# Shaping a nanobody against a cupin domain

The target is a cupin domain-containing protein from Actinomycetes, possibly shown here as just one of its domains. The binder is a 123-residue nanobody. All structures and binding outcomes below come from computation, not experiment.

Target sequence: MDASDGRRTAVYRIEAQPGEPRLSEAHMPRTAEHLMIGAGRALAGPAGEPVELGPGDYLTHPGDAPHVFQALEPGTSAVIVMEHR

Starting nanobody: QVQLQESGGGLVQPGGSLRLSCAASGDLISLLIVGWYRQAPGHQRELVAVKGSRRLTHYTESVKGRFTISRDNARKMVYLQMNSLKPEDTAVYYCNAVITYRGGGEDRFGVYWGQGTQVTVSS

Predicted structure:
């Protein structure tokens, strides 16, 4: 990965089973995360105020703060788009 | 420097009830997301219930209507009331929390597990 551009988009597909919350640290300034749930349900967002998302729900939040993701149902799927500025 | 400690497990007959407790201690400032998980022998650990700081509450399908997760933020306690227990509820139950704590003079976030408490449901 070449980060010298500073303008990069990464797209991730996630299929997850219910499990523990995944906590991500706030060490990536100028980062935004876009999350869309395809199937199932998930807990996601800033660690201090996460929200429950169902199929078709969309969430965006700054990547420069601690955030969580946790699948709540079997067969949960999501697309995550990370924008680096 | 933060610890979660479960209690309240034991042996109970089918149809019975138990209340699990989880005490958080140490340099913890607040509980953000709390949850209960369980692991039966030969199985992976599975989510039972999760609760956020406000209205978020979610239960795995097999326990809906029978189990209730709750929390006491002032005392840093998490609870799981388990009613109408069935043999398939037999497992080690673990408390998990996403917390804020003071580390190195700064507020930080972390995910912590307790050591587990055994629940056995049998005739």
């Amino acid at each position: 990965m070449d980060a010298s551009d500073g303008r990069r988009t990464a797209v991730y597909r996630i299929e997850a089973q219910p499990g523990e919350p995944r906590l991500s640290e706030a060490h990536m300034p100028r980062t935004a995360e876009h999350l869309m749930i395809g199937a199932g349900r998930a807990l996601a967002g800033p660690a201090g105020e996460p929200v429950e998302l169902g199929p078709g729900d969309y969430l965006t939040h700054p990547g420069d703060a601690p955030h969580v993701f946790q699948a709540l149902e079997p067969g949960t799927s999501a697309v995550i788009v990370m924008e680096h500025r | 420097q933060v610890q979660l400690q479960e209690s309240g497990g034991g042996l109970v007959q089918p149809g019975g009830s138990l209340r699990l407790s989880c005490a958080a201690s140490g340099d913890l400032i607040s509980l953000l997301i709390v949850g209960w998980y369980r692991q039966a022998p030969g199985h992976q650990r599975e989510l039972v219930a999760v609760k956020g700081s406000r209205r978020l509450t979610h239960y795995t399908e097999s326990v809906k209507g029978r189990f209730t997760i709750s929390r006491d933020n002032a005392r840093k306690m998490v609870y799981l009331q388990m009613n109408s227990l069935k043999p398939e509820d037999t497992a080690v139950y673990y408390c998990n929390a996403v917390i804020t704590y003071r580390g190195g003079g700064e507020d930080r976030f972390g995910v912590y597990w307790g050591q587990g408490t055994q629940v056995t449901v049998s005739s």

Numbering runs sequentially along each chain, without an antibody scheme. The target's site combines strand residues, including Leu23, Leu43, Glu52, Val68 and Gln70, with loop residues at 18–21, 47–50, 66 and 72. The nanobody meets it with its framework and all three binding loops, CDR1 to CDR3. Substitutions always refer to the binder, and the starting design is the initial best.

## Trial 1: Ser53→Asp/Gly110→Leu

Problem: What do these substitutions do to predicted binding?

Solution: Decline. In CDR2, Ser53 grazes the target's Gly48, while aspartate finds no steady partner and may be repelled by the target's Glu49. In CDR3, Leu110 only brushes the target's Leu23, as glycine does.

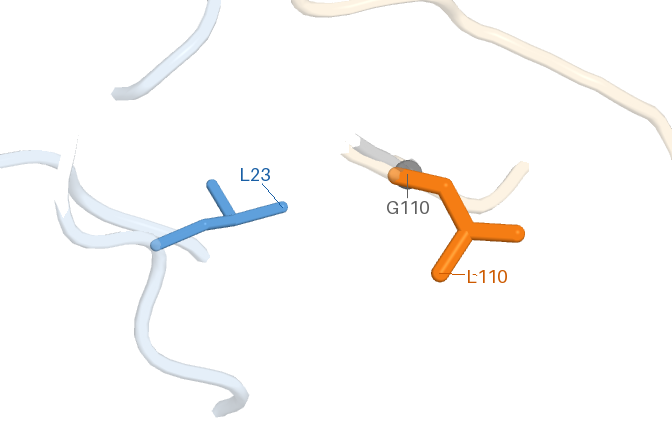
Gly110→Leu beside target Leu23, with the old residue gray, the new one orange and the target blue. In every panel, a dashed line is a polar contact in that particular model; a bond that most other predictions lack is treated as absent in the text.

## Trial 2: Val50→Leu/Phe109→Tyr

Problem: True or false: this variant is predicted to bind less well than the best design so far.

Solution: True. CDR3's Tyr109 keeps phenylalanine's contacts with target Leu23, Ala47 and Pro66. CDR2's Val50 lightly touches target Gln70 and Leu72; leucine presses against Gln70, and the binder's Leu47 loses Leu72. Crowding may be responsible.

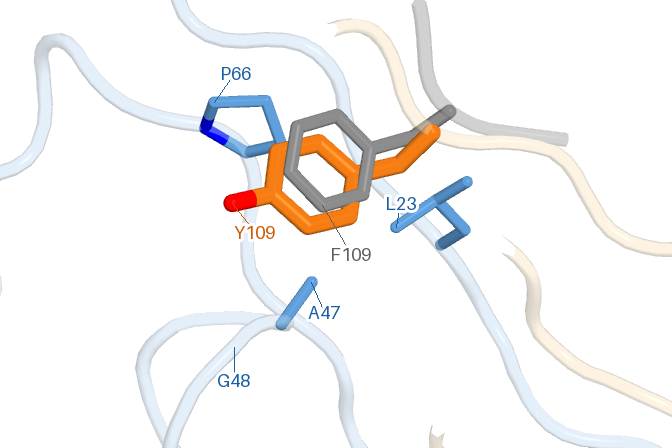
Phe109→Tyr with target Leu23, Ala47, Gly48 and Pro66.

## Trial 3: Leu56→Phe/Ile99→Val

Problem: Does this variant's predicted binding match, exceed or fall short of the best design so far?

Solution: It roughly matches, so neither substitution is kept. In CDR2, Phe56 adds target Leu72 to leucine's partners, Leu43 and Glu52. Position 99 in CDR3 has no steady contact either way. Framework Trp113 loses its hydrogen bond to target Glu20, perhaps offsetting the gain.

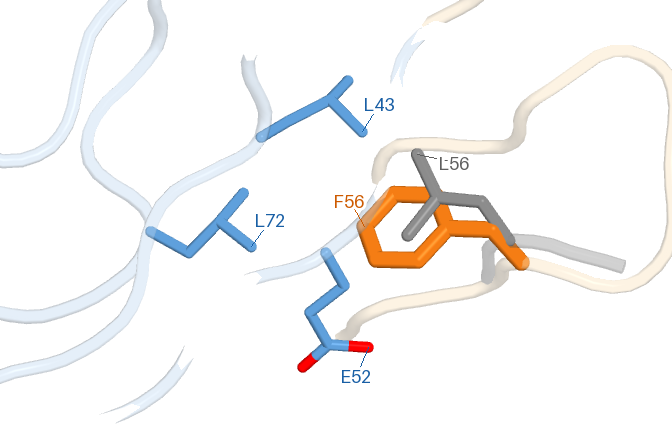
Leu56→Phe with target Leu43, Glu52 and Leu72.

## Trial 4: Arg54→Ser/Asn96→Tyr

Problem: Give a verdict on the predicted effect on binding.

Solution: Decline. CDR2 loses Arg54's faint contact with target Glu49. In CDR3, Asn96 skims target Pro21, whereas tyrosine rests against it and hydrogen-bonds to Gln70. Framework Tyr37 trades packing against target Glu20 for a bond to its backbone. New contacts evidently need not add up to a gain.

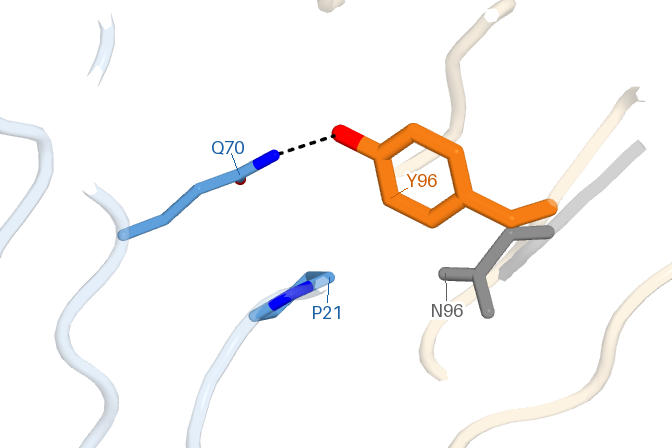
Asn96→Tyr with target Pro21 and Gln70.

## Trial 5: Val50→Glu/Phe109→Tyr

Problem: True or false: predicted binding falls below that of the best design so far.

Solution: True, by a wide margin, and the binder cannot be placed reliably. Only position 50 differs from trial 2, implicating glutamate. Burying a charge near target Leu72 is probably costly.

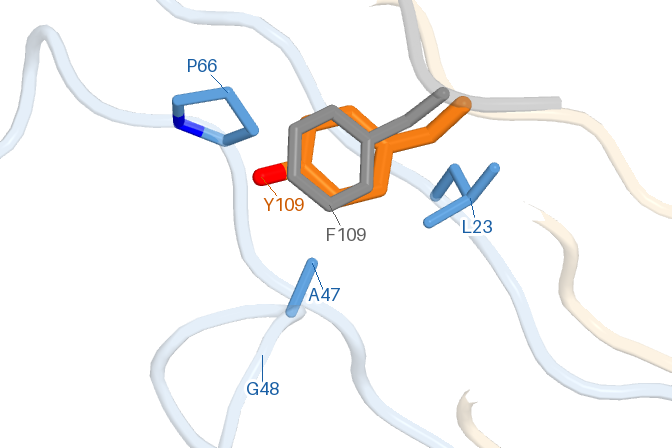
Phe109→Tyr with target Leu23, Ala47, Gly48 and Pro66.

## Trial 6: Val50→Asp/Leu56→Ser

Problem: Is predicted binding retained, improved or reduced?

Solution: Greatly reduced, with no dependable pose. Position 50 again carries an acid, and serine removes the hydrocarbon that lies against target Leu43 and Glu52. Either could contribute.

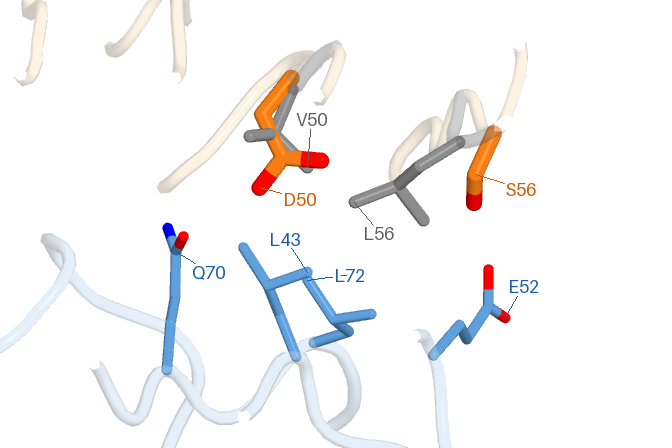
Val50→Asp/Leu56→Ser laid onto the earlier pose, with target Leu43, Glu52, Gln70 and Leu72.

## Trial 7: Ile29→Val/Ile33→Val/Phe109→Trp

Problem: Which word describes the modelled change in binding?

Solution: Decline. In CDR1, position 29 stays out of steady contact, while shortening Ile33 keeps target Leu43 but gives up Pro50 and Val68. Trp109 holds only Pro66, losing Leu23 and Ala47. Both nonpolar patches appear to fit less well.

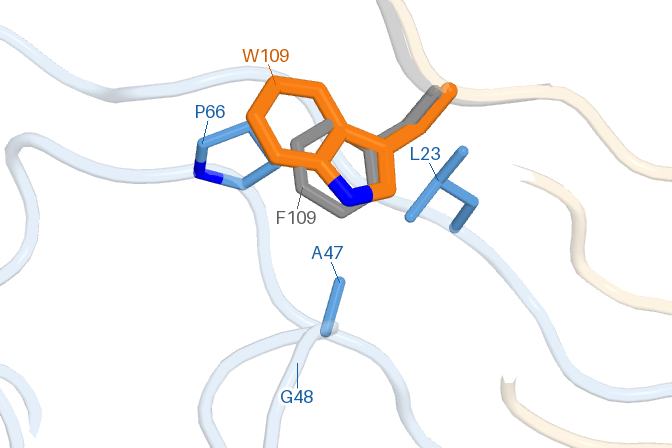
Phe109→Trp with target Leu23, Ala47, Gly48 and Pro66.

## Trial 8: Leu56→Phe/Phe109→Ser

Problem: True or false: this variant is expected to bind less well than the best design so far.

Solution: False; it is predicted to bind better, and both substitutions carry forward. Phe56 again extends to target Leu72, while Ser109 keeps only Leu23. The contacts do not fully explain the gain, since Phe56 brings none in trial 3.

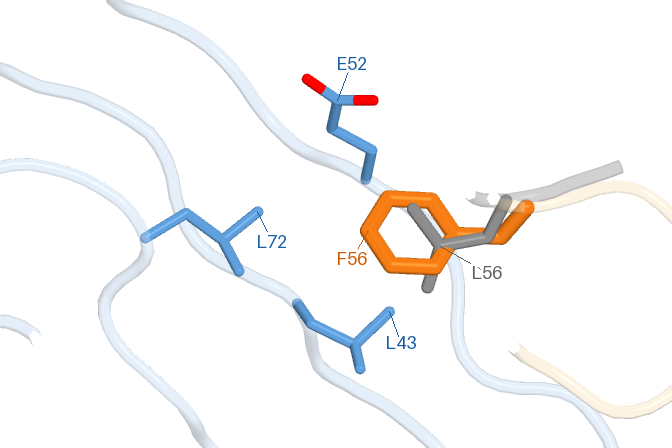
Leu56→Phe with target Leu43, Glu52 and Leu72.

## Trial 9: Gly52→Thr/Ser109→Tyr

Problem: Does predicted binding match, exceed or fall short of the best design so far?

Solution: It exceeds it, and both substitutions are kept. CDR2's Thr52 reaches target Leu43, where glycine has no steady contact. Tyr109 regains Ala47 and Pro66 alongside Leu23. Together they seem to outweigh binder Leu32 loosening from target Ala47 and Gly48.

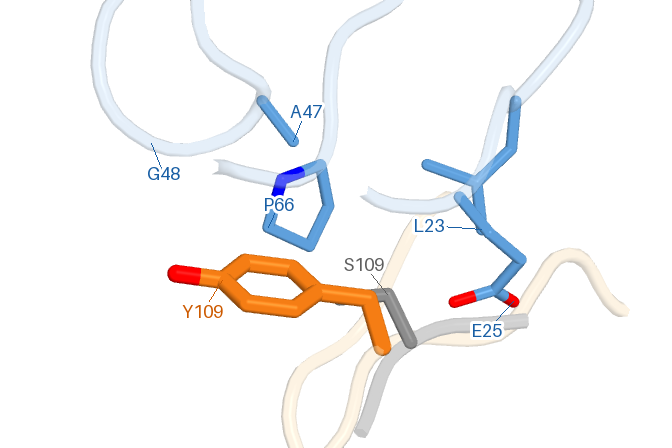
Ser109→Tyr with target Leu23, Glu25, Ala47, Gly48 and Pro66.

## Trial 10: Arg54→Gly/Tyr109→Arg/Val111→Ala

Problem: Sum up the predicted effect on binding.

Solution: Steep decline, with no reliable pose. Glycine removes the salt bridge Arg54 now makes with target Glu49. Arg109 brings charge to a nonpolar patch, and alanine trims CDR3's Val111, which lies against target Leu23. Their separate effects are unknown.

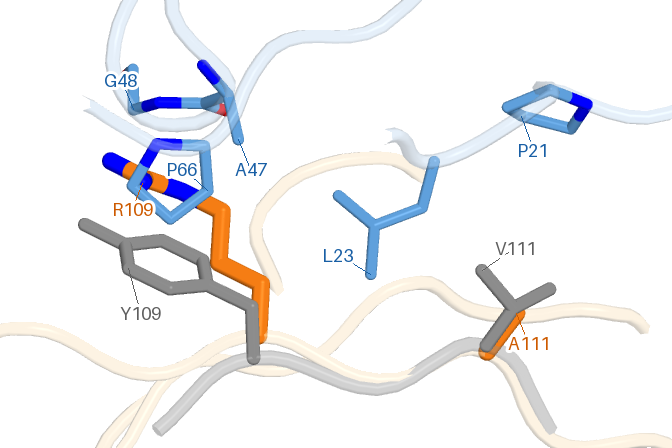
Tyr109→Arg/Val111→Ala laid onto the earlier pose, with target Pro21, Leu23, Ala47, Gly48 and Pro66.

## Trial 11: Leu32→Phe/Tyr109→Ala

Problem: True or false: modelled binding is weaker than in the best design so far.

Solution: True. CDR1's Phe32 firms up leucine's light contact with target Ala47 and Gly48, but Ala109 keeps only Leu23, dropping Ala47 and Pro66. That loss may outweigh the gain.

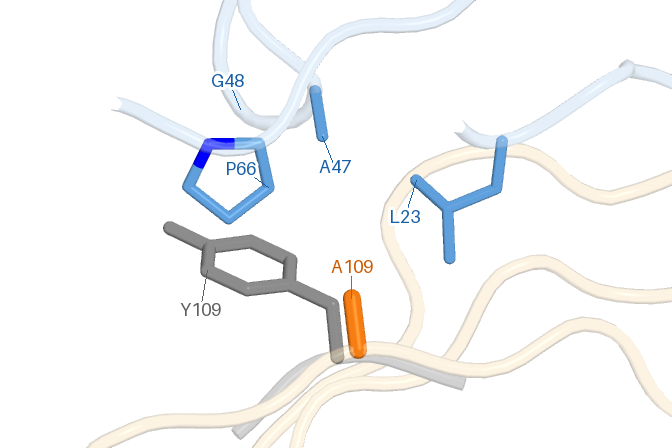
Tyr109→Ala with target Leu23, Ala47, Gly48 and Pro66.

## Trial 12: Ile33→Val/Tyr109→Leu/Val111→Ser

Problem: Is predicted binding retained, improved or reduced?

Solution: Reduced. Val33 holds target Pro21 and Leu43 but again loses Pro50 and Val68. Leu109 misses Pro66, and Ser111 offers Leu23 a more polar partner. Binder Leu32, Arg54 and Val98 gain packing against target Ala47, Glu49 and Leu23 respectively, apparently too little to compensate.

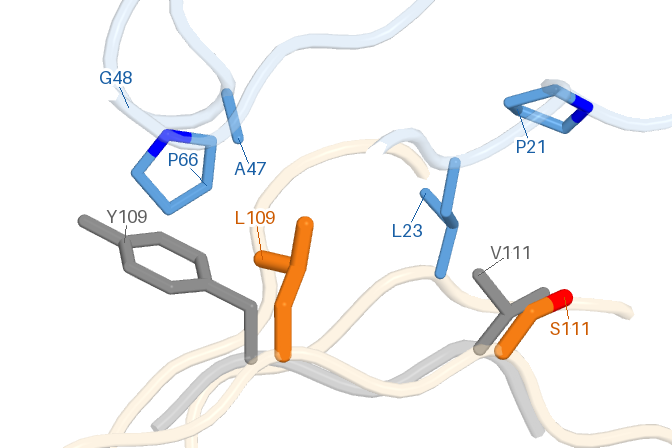
Tyr109→Leu/Val111→Ser with target Pro21, Leu23, Ala47, Gly48 and Pro66.

## Trial 13: Asn96→His/Val98→Thr

Problem: How would you sum up the computed change in binding?

Solution: Steep decline. His96 presses against target Glu20 and Pro21, which asparagine only skims. In CDR3, the more polar Thr98 loosens valine's hold on Pro21, and binder Leu47 loses target Leu72. Extra bulk at 96 may disturb the neighboring fit.

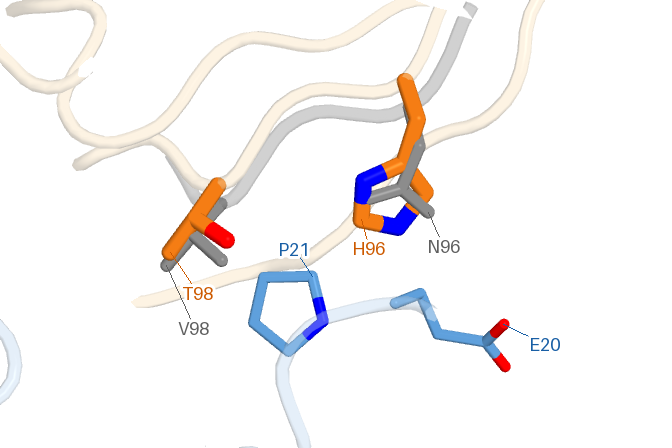
Asn96→His/Val98→Thr with target Glu20 and Pro21.

## Trial 14: Ile29→Val/Ser53→Arg/Ile99→Val

Problem: True or false: predicted binding falls below that of the best design so far.

Solution: False; it improves, and all three substitutions carry forward. Arg53 replaces serine's glancing contact at target Gly48 with a salt bridge to Glu49. Positions 29 and 99 still make no steady contact. Charge pairing is a plausible explanation, though Arg53 is not tested alone.

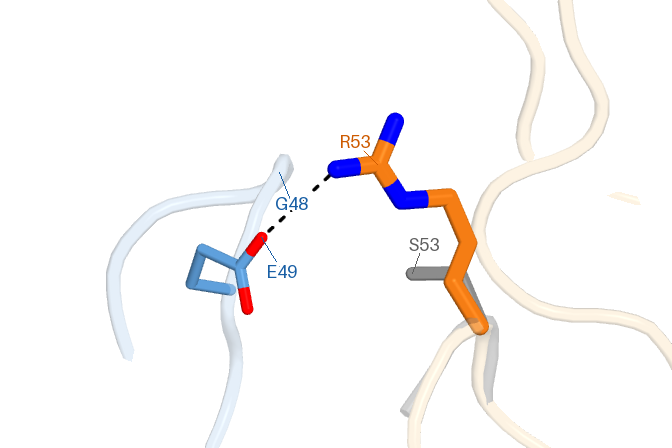
Ser53→Arg with target Gly48 and Glu49.

## Trial 15: Asn96→Arg/Val111→Tyr

Problem: Does predicted binding match, exceed or fall short of the best design so far?

Solution: It falls far short, and the pose is uncertain. Both side chains grow, one beside target Glu20 and Pro21, the other against Leu23. There may be too little room, even though arginine's charge complements Glu20.

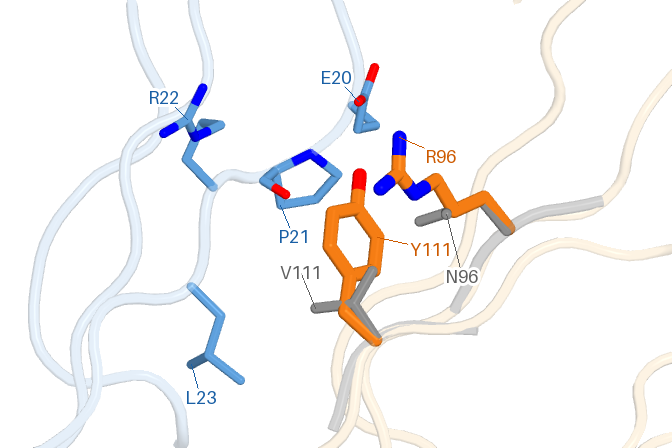
Asn96→Arg/Val111→Tyr laid onto the earlier pose, with target Glu20, Pro21, Arg22 and Leu23.

## Trial 16: Leu32→Gly/Thr52→Asp/Arg53→Leu

Problem: Briefly, what happens to predicted binding?

Solution: Steep decline, in a different pose. Position 32 shifts from target Ala47 and Gly48 to graze Glu20. Asp52 leaves Leu43 to touch Leu23 and hydrogen-bond to its backbone. Leu53 lies against Glu20, with its salt bridge to Glu49 gone. Losing those anchors probably lets the binder shift.

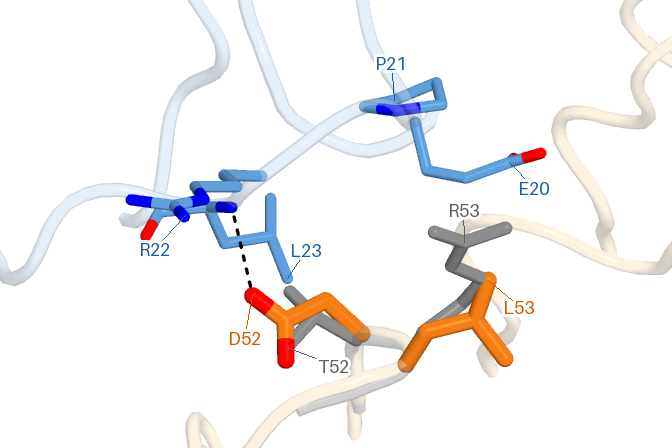
Thr52→Asp/Arg53→Leu with the old binder laid onto the new pose, beside target Glu20, Pro21, Arg22 and Leu23.

## The final design

The best design comes from trial 14 and carries Ile29→Val/Gly52→Thr/Ser53→Arg/Leu56→Phe/Ile99→Val/Phe109→Tyr. It is predicted to bind far better than the start, with a confidently modelled interface.

Final sequence: QVQLQESGGGLVQPGGSLRLSCAASGDLVSLLIVGWYRQAPGHQRELVAVKTRRRFTHYTESVKGRFTISRDNARKMVYLQMNSLKPEDTAVYYCNAVVTYRGGGEDRYGVYWGQGTQVTVSS

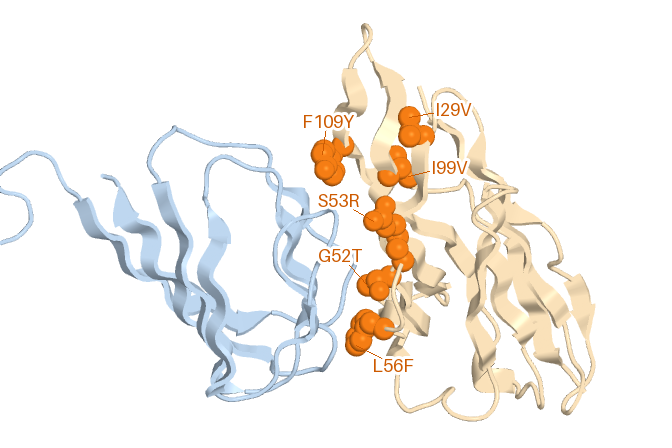
The final complex, with the target pale blue, the binder pale orange and side chains that differ from the start as orange spheres.

## What this target wants

The predictions favor close nonpolar packing. Binder Ile33 spans target Pro21, Leu43, Pro50 and Val68; Thr52 adds to the cover on Leu43; and Phe56 reaches Leu43, Glu52 and Leu72. Valines at binder positions 98 and 111 suit target Pro21 and Leu23. Tyr109 covers target Leu23, Ala47 and Pro66, although trial 8 shows that a ring there is not essential.

Positive charge is favored opposite target Glu49, which pairs with binder Arg53 and Arg54. Binder Tyr37 hydrogen-bonds to target Gln70, and His58 to the backbone of Leu72. Framework Leu47 rests against target Pro18 and Leu72, and Trp113 against Glu20.

The predictions argue against acids at binder positions 50, 52 and 53, enlarging Val50 or Asn96, shortening Ile33, and replacing Arg54, Val98 or Val111. Since every trial combines substitutions, these are tendencies rather than rules for single residues.